The starting design is a 79-residue helical minibinder that lies across a helix and several strands of its target, an NHLP leader peptide family natural product from Gammaproteobacteria.

Target: MPLHENWQKMSSELHRVIAQAWLEPDFAEKLKKDPKTTITEFTNGDVFFAEGERVEVDATTFSWRIVQAQDNPLEAVTVIPVPPKPADVTTEELKQWAEEDNGEFSRRFKASCC

Starting design: SSEKEVERELRRAIRSLLREDKEFAKELDNEELLNFLIYKMYKTMSRKRFMRILKYIVNISEEQRQEIYRFMREVLAEQ

Predicted complex (target, then binder):
């Protein structure tokens, strides 16, 4: 199976995570404090991370990516985008996107993976 | 010398990893394509090999980065 399907699935699930963080402030706080557990639980394990894997959130981008850790150049960090909520999204749109990514998130925002 | 060896490793990885996903990869812009490649390397390589290549990618000049983009497009155009 080609890895691009896994990459698209991860990206789609991360769109749902972003929408949920915009919808629910308590979720957003949990995500900042413990992104690995929060994402794994919200996606019912469809997105998961290895035990030693470092995951951090970043409010300045719409794109998830893998970068070199700042405090240890021998480690990689998966960066999860959690940008500020745009002013022009409605609660109904957020509820829909949090339940299922229908592609509209990517078309409306410049998310990296679609 | 070591830097040239890592560049050769990256070029080999580009050939081997992007072949499986040519149709999908062609639709990505250059930055997305590089991120997709990094993801594939992360999932398929040993940690030591991956980190060596990642370190090279984050430290190259913009000119070298554009050369990598051109090479990725050449590979996607093969066959």

The binder's Asp21, Phe24, Leu28, Phe36 and Tyr39 gather around the target helix bearing Leu3, His4 and Trp7. Its Ile38, Phe50, Met51, Leu54 and Val58 cover the target strands around Ile66, Gln68 and Ala76. All structures and outcomes here are computed, and none has been tested experimentally. Each step edits the best design so far, called the reference.

Problem: What does Y42R, in the binder's third helix, do?

Solution: It underperforms the reference by a wide margin in silico. Tyr42 hydrogen-bonds to target Glu53 and rests against Glu53 and Ile66. Arginine keeps the Ile66 contact, forms a salt bridge with Glu53 and hydrogen-bonds to target Thr78, while binder Leu28 leaves target Trp7. In this setting, the new polar bonds may not repay the lost packing.

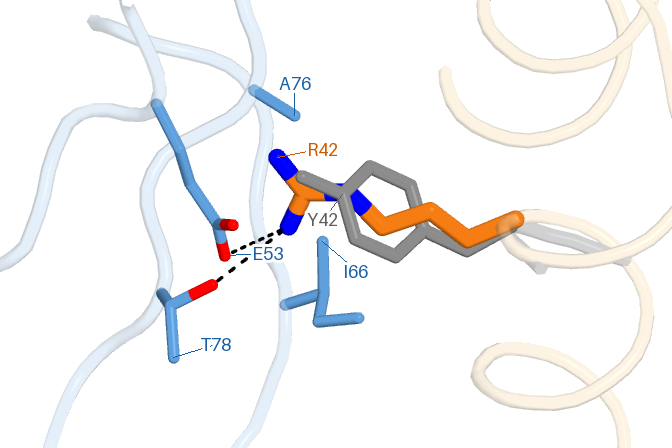
Y42R, with the old side chain gray, the new one orange, and target Glu53, Ile66, Ala76 and Thr78 blue. Only one of the repeated predictions is pictured each time, with dashes for its possible hydrogen bonds; the text follows the consensus of the predictions, so the two can differ.

Problem: How does the design fare with D21N, in a binder loop?

Solution: It is expected to be a far weaker binder. Asp21 touches and hydrogen-bonds to target His4, whereas the asparagine variant cannot be placed reliably. The two side chains are similar in size, which suggests that the negative charge matters.

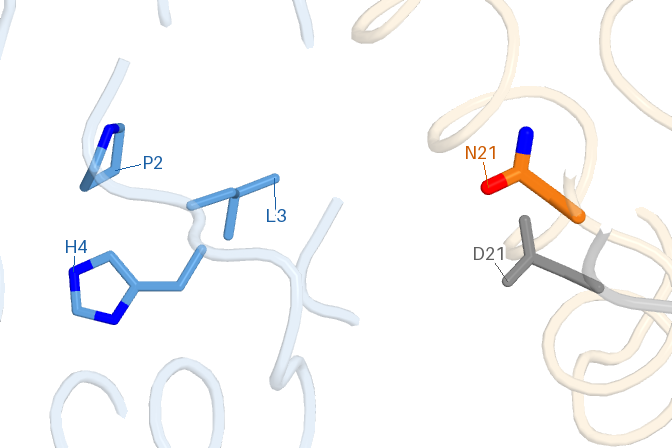
D21N beside target Pro2, Leu3 and His4.

Problem: What follows from R47I, in the binder's fourth helix?

Solution: The variant underperforms heavily in silico. Arg47 only grazes target Leu74 and Glu75, yet with isoleucine no dependable pose emerges. Such faint contacts do not explain the drop.

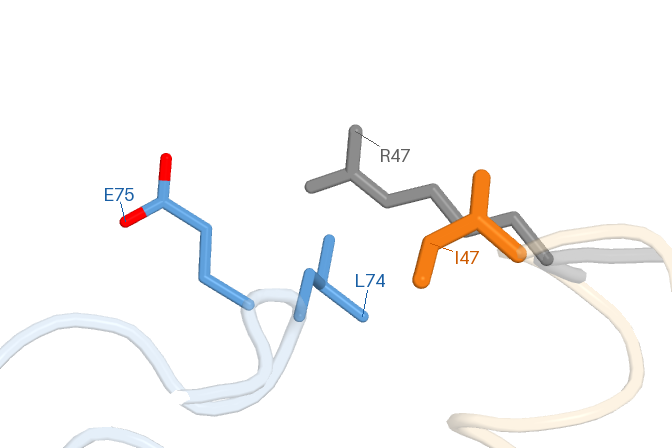
R47I near target Leu74 and Glu75.

Problem: What about R47K with K55T, both in the fourth helix?

Solution: The pair outperforms the reference in silico, and both edits carry forward. Lys47 brushes target Leu74 and Glu75 as arginine did. Thr55 hydrogen-bonds to target Gln68, which Lys55 scarcely reached. That bond may help, but neither edit is tested alone.

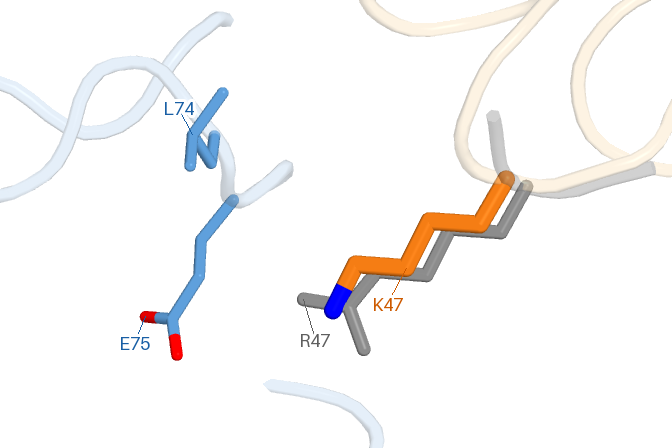
R47K near target Leu74 and Glu75.

Problem: How does V58A, further along that helix, compare?

Solution: This design is expected to be a stronger binder and becomes the reference. Val58 only skims target Gln68 in the previous reference, while alanine settles against it and binder Leu54 gains target Ala76. The smaller side chain probably lets the helix sit closer.

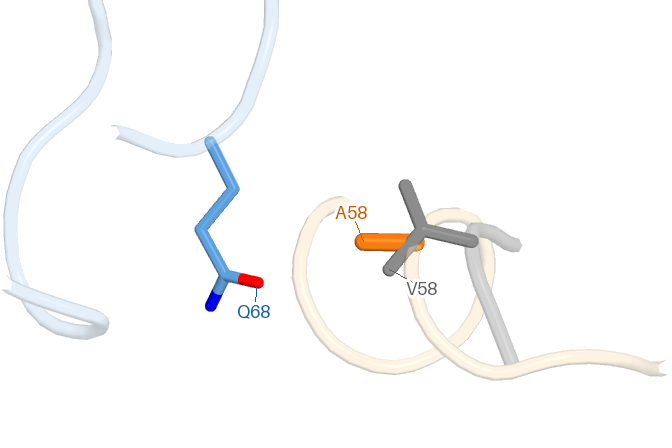
V58A beside target Gln68.

Problem: What happens with I38Q in the third helix and N59S in the fourth?

Solution: Together they underperform badly in silico. Ile38 lies against target Ile66, and glutamine replaces that packing with a hydrogen bond to its backbone. Ser59 loses asparagine's faint touch on target Gln68. Giving up hydrophobic contact is a plausible cost, though the edits cannot be separated.

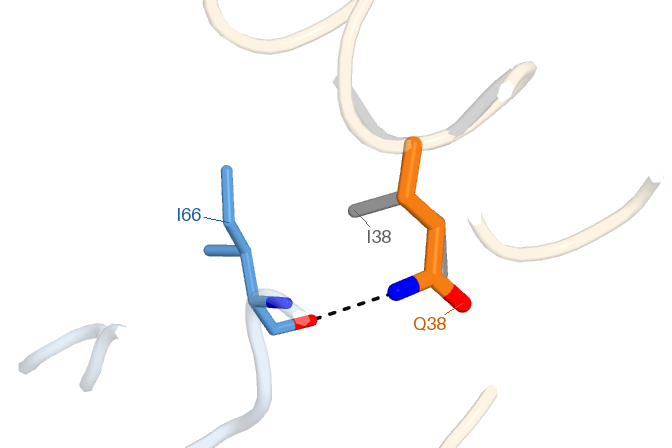
I38Q beside target Ile66.

Problem: What is the effect of L54N, in the fourth helix?

Solution: A much weaker binder is expected. Leu54 covers target Val67, Gln68 and Ala76, while asparagine instead hydrogen-bonds to the backbone of target Ile66. Binder Thr55 also loses its bond to Gln68. This patch seems to need nonpolar bulk that a small amide cannot supply.

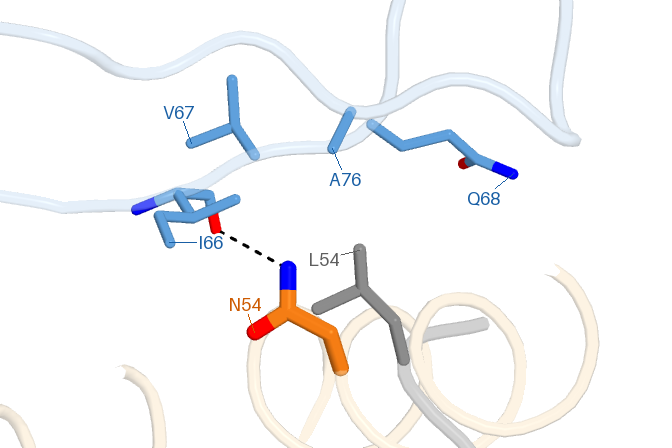
L54N among target Ile66, Val67, Gln68 and Ala76.

Problem: And F24S, in the binder's second helix?

Solution: It underperforms in silico. The Phe24 ring spans target His4, Trp7 and Gln8. With serine the binder shifts, and the new residue touches target Leu3 and hydrogen-bonds to His4 but reaches neither Trp7 nor Gln8. The added bonds apparently fall short of replacing the ring's broad surface.

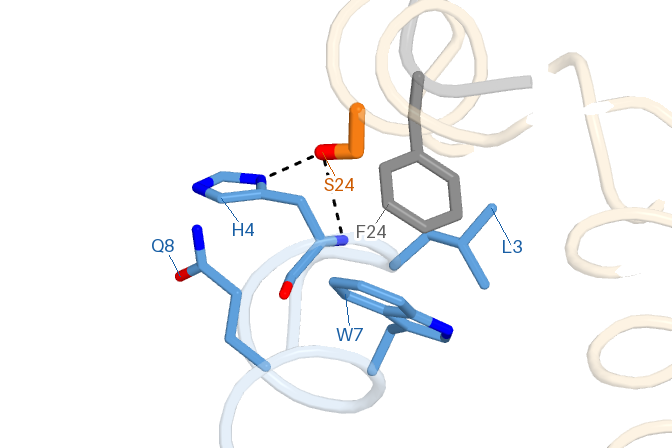
F24S with target Leu3, His4, Trp7 and Gln8.

Problem: Where do K40F and L54V, in the third and fourth helices, leave the design?

Solution: It is expected to be a far weaker binder. Phe40 meets target Leu3 just as lysine did. Val54 keeps target Gln68 but loses Val67 and Ala76, and binder Leu28, Tyr39 and Lys43 each lose contact with part of the target helix. Valine may be too short, although either edit could be responsible.

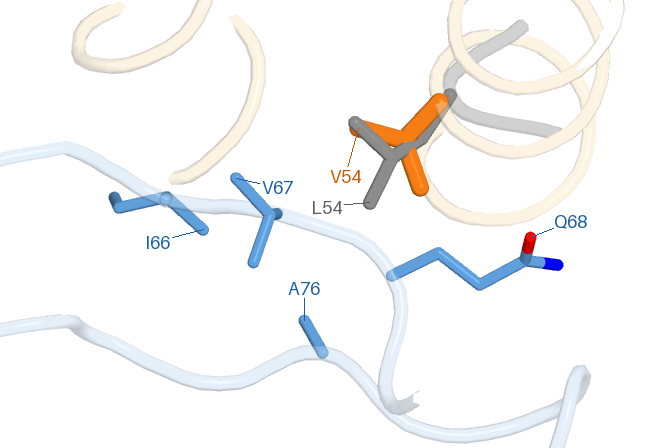
L54V among target Ile66, Val67, Gln68 and Ala76.

Problem: What comes of D29E, in a loop, with T55K in the fourth helix?

Solution: The pair roughly matches the reference in silico and is not kept. Neither Asp29 nor Glu29 holds a lasting target contact. Restoring Lys55 removes the hydrogen bond to target Gln68, which suggests that this bond is dispensable, unless Glu29 compensates.

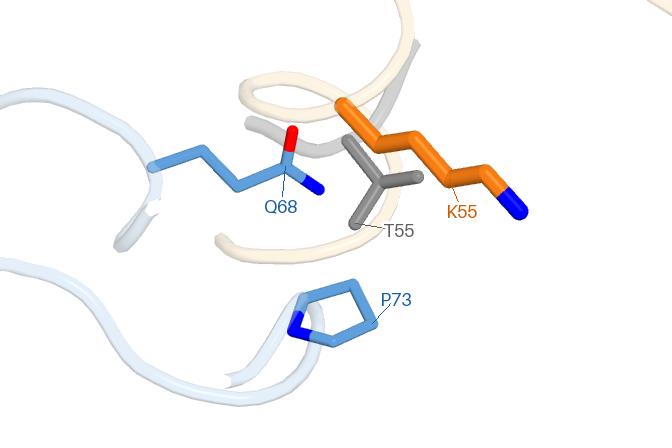
T55K near target Gln68 and Pro73.

Problem: How does Y39W, in the third helix, turn out?

Solution: The design underperforms in silico. Tyr39 sits against target Leu3, Trp7 and Trp64, and tryptophan adds Asn6 and Ile66. However, binder Leu28 leaves target Trp7 and binder Lys43 leaves target Leu3. The larger ring may win its contacts at its neighbours' expense.

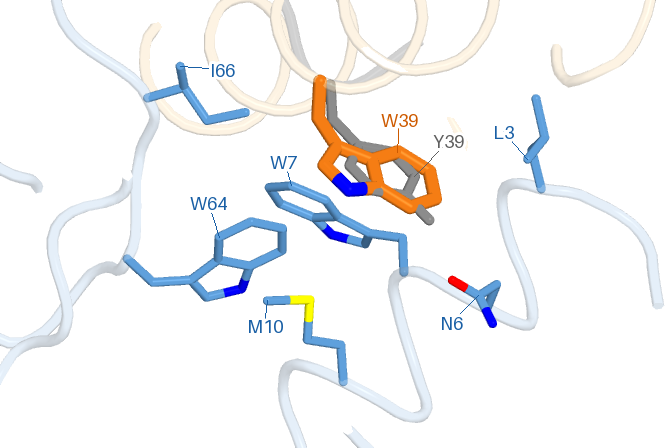
Y39W among target Leu3, Asn6, Trp7, Met10, Trp64 and Ile66.

Problem: What do N35V and K40R, both in the third helix, do together?

Solution: They are expected to give a much weaker binder. Asn35 lightly brushes target Trp7, Trp64 and Arg65, whereas valine presses on Arg65 and Cys114. Arg40 retains lysine's contact with target Leu3. Losing the polar amide may matter, but the contacts do not single out a cause.

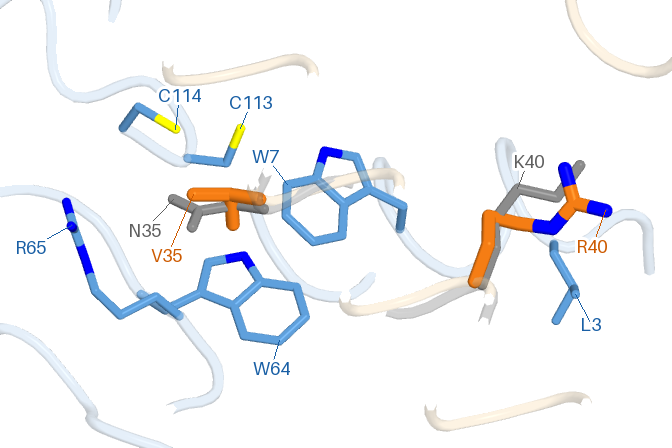
N35V and K40R with target Leu3, Trp7, Trp64, Arg65, Cys113 and Cys114.

Problem: What about K43N in the third helix with F50L in the fourth?

Solution: In silico, this combination underperforms severely. Asn43 still touches target Leu3, but Leu50 loses phenylalanine's hold on target Ile66, and binder Leu54 slips off target Gln68 and Ala76. Poorer coverage of the strands is a likely cause, though neither edit is isolated.

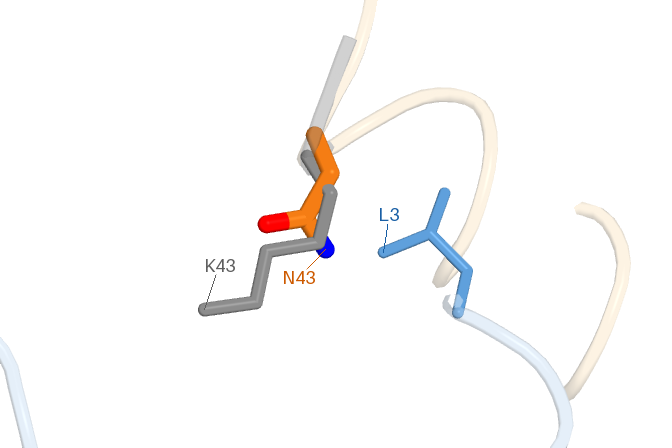
K43N beside target Leu3.

Problem: What does Y42K, in the third helix, bring?

Solution: A weaker binder is expected. Tyr42 hydrogen-bonds to target Glu53 and touches Ile66. In a shifted pose, lysine forms a salt bridge with Glu53, lies along the target's Phe48, Phe49 and Ala50, and bonds to the Phe48 backbone. Binder Glu31 and Asn35 gain polar bonds, but binder Tyr39 loses target Trp64, and binder Met51 loses target Leu74 and Glu75. The contacts alone do not show why this trade is unfavorable.

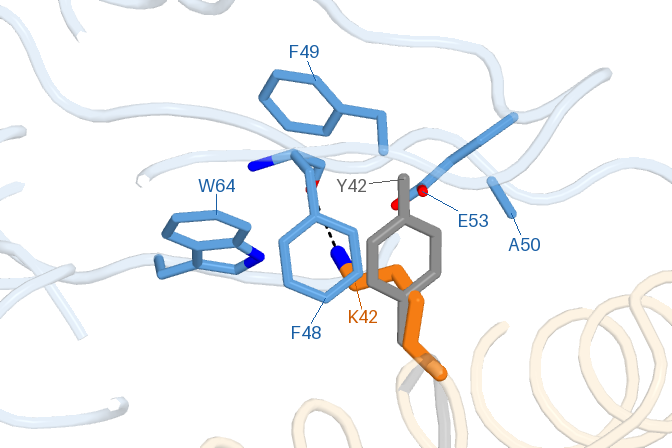
Y42K, with the old binder overlaid on the new pose, near target Phe48, Phe49, Ala50, Glu53 and Trp64.

Problem: How does N35L, in the same helix, fare?

Solution: It greatly underperforms in silico. Leucine turns asparagine's glancing contacts into packing against target Trp7, Trp64 and Arg65, and adds Cys113. Meanwhile binder Leu54 loses target Ala76, and binder Ala58 loses target Gln68. As the valine variant also hints, this position may prefer a polar side chain.

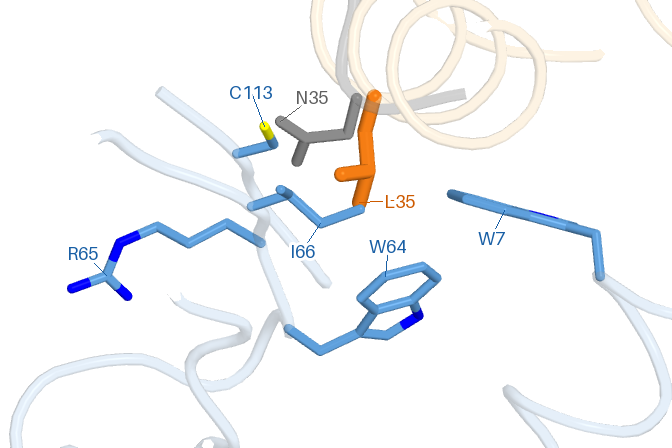
N35L among target Trp7, Trp64, Arg65, Ile66 and Cys113.

Problem: What does Y42R do in the reference carrying R47K, K55T and V58A?

Solution: Here it outperforms the reference in silico and is kept. The binder shifts, and Arg42 exchanges tyrosine's contacts for a salt bridge with target Glu53 and packing against Phe48 and Phe49. Binder Glu31 bonds to target Ser63 and Arg65, and binder Asn35 to the backbone of target Trp64, while binder Tyr39 and Met51 give up some packing.

Lysine makes similar contacts without the benefit, so arginine's flat, charged end may suit this aromatic and acidic loop better. Yet the same edit does far worse in the starting design, suggesting that the fourth-helix edits make the new pose accessible.

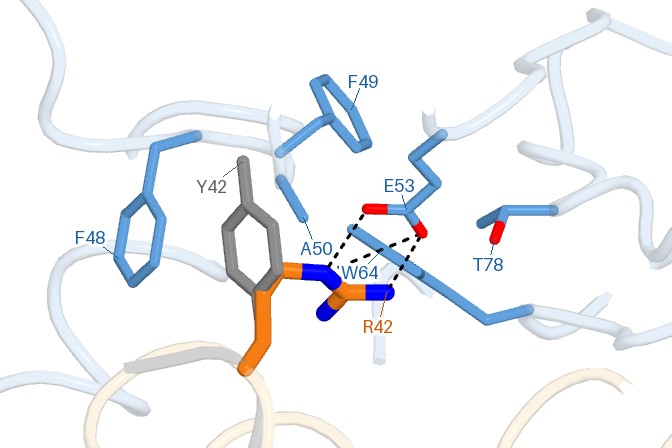
Y42R, with the old binder overlaid on the new pose, near target Phe48, Phe49, Ala50, Glu53, Trp64 and Thr78.

The best design overall carries Y42R, R47K, K55T and V58A, and is expected to be a far stronger binder than the start.

Final design: SSEKEVERELRRAIRSLLREDKEFAKELDNEELLNFLIYKMRKTMSKKRFMRILTYIANISEEQRQEIYRFMREVLAEQ

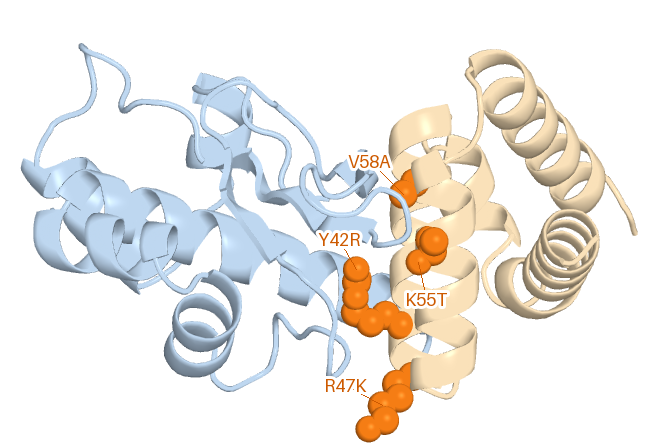
The whole final complex, with the target pale blue, the binder pale orange and side chains that differ from the start as orange spheres.

Against the target helix, the predictions favor a binder with acidic Asp21 beside target His4, and with Phe24, Leu28, Phe36 and Tyr39 packed around target Trp7. Over the target's Ile66 and Ala76, they favor hydrophobic Ile38 and Leu54 beside a small Ala58. Polar binder residues suit the strand edge, where Glu31 pairs with target Arg65 and Asn35 bonds to the target backbone.

At the target loop from Phe48 to Glu53, the predictions favor Arg42, though only in the design with the edited fourth helix. In that pose, binder Lys47 forms a salt bridge with target Glu51, and binder Phe50 covers target Ala50 and Glu53.

They disfavor neutralizing binder Asp21, shrinking Phe24, enlarging Tyr39, making Leu54 polar, or placing aliphatic side chains at binder positions 35 and 47. On this target, they tend not to reward a new hydrogen bond that costs existing hydrophobic packing.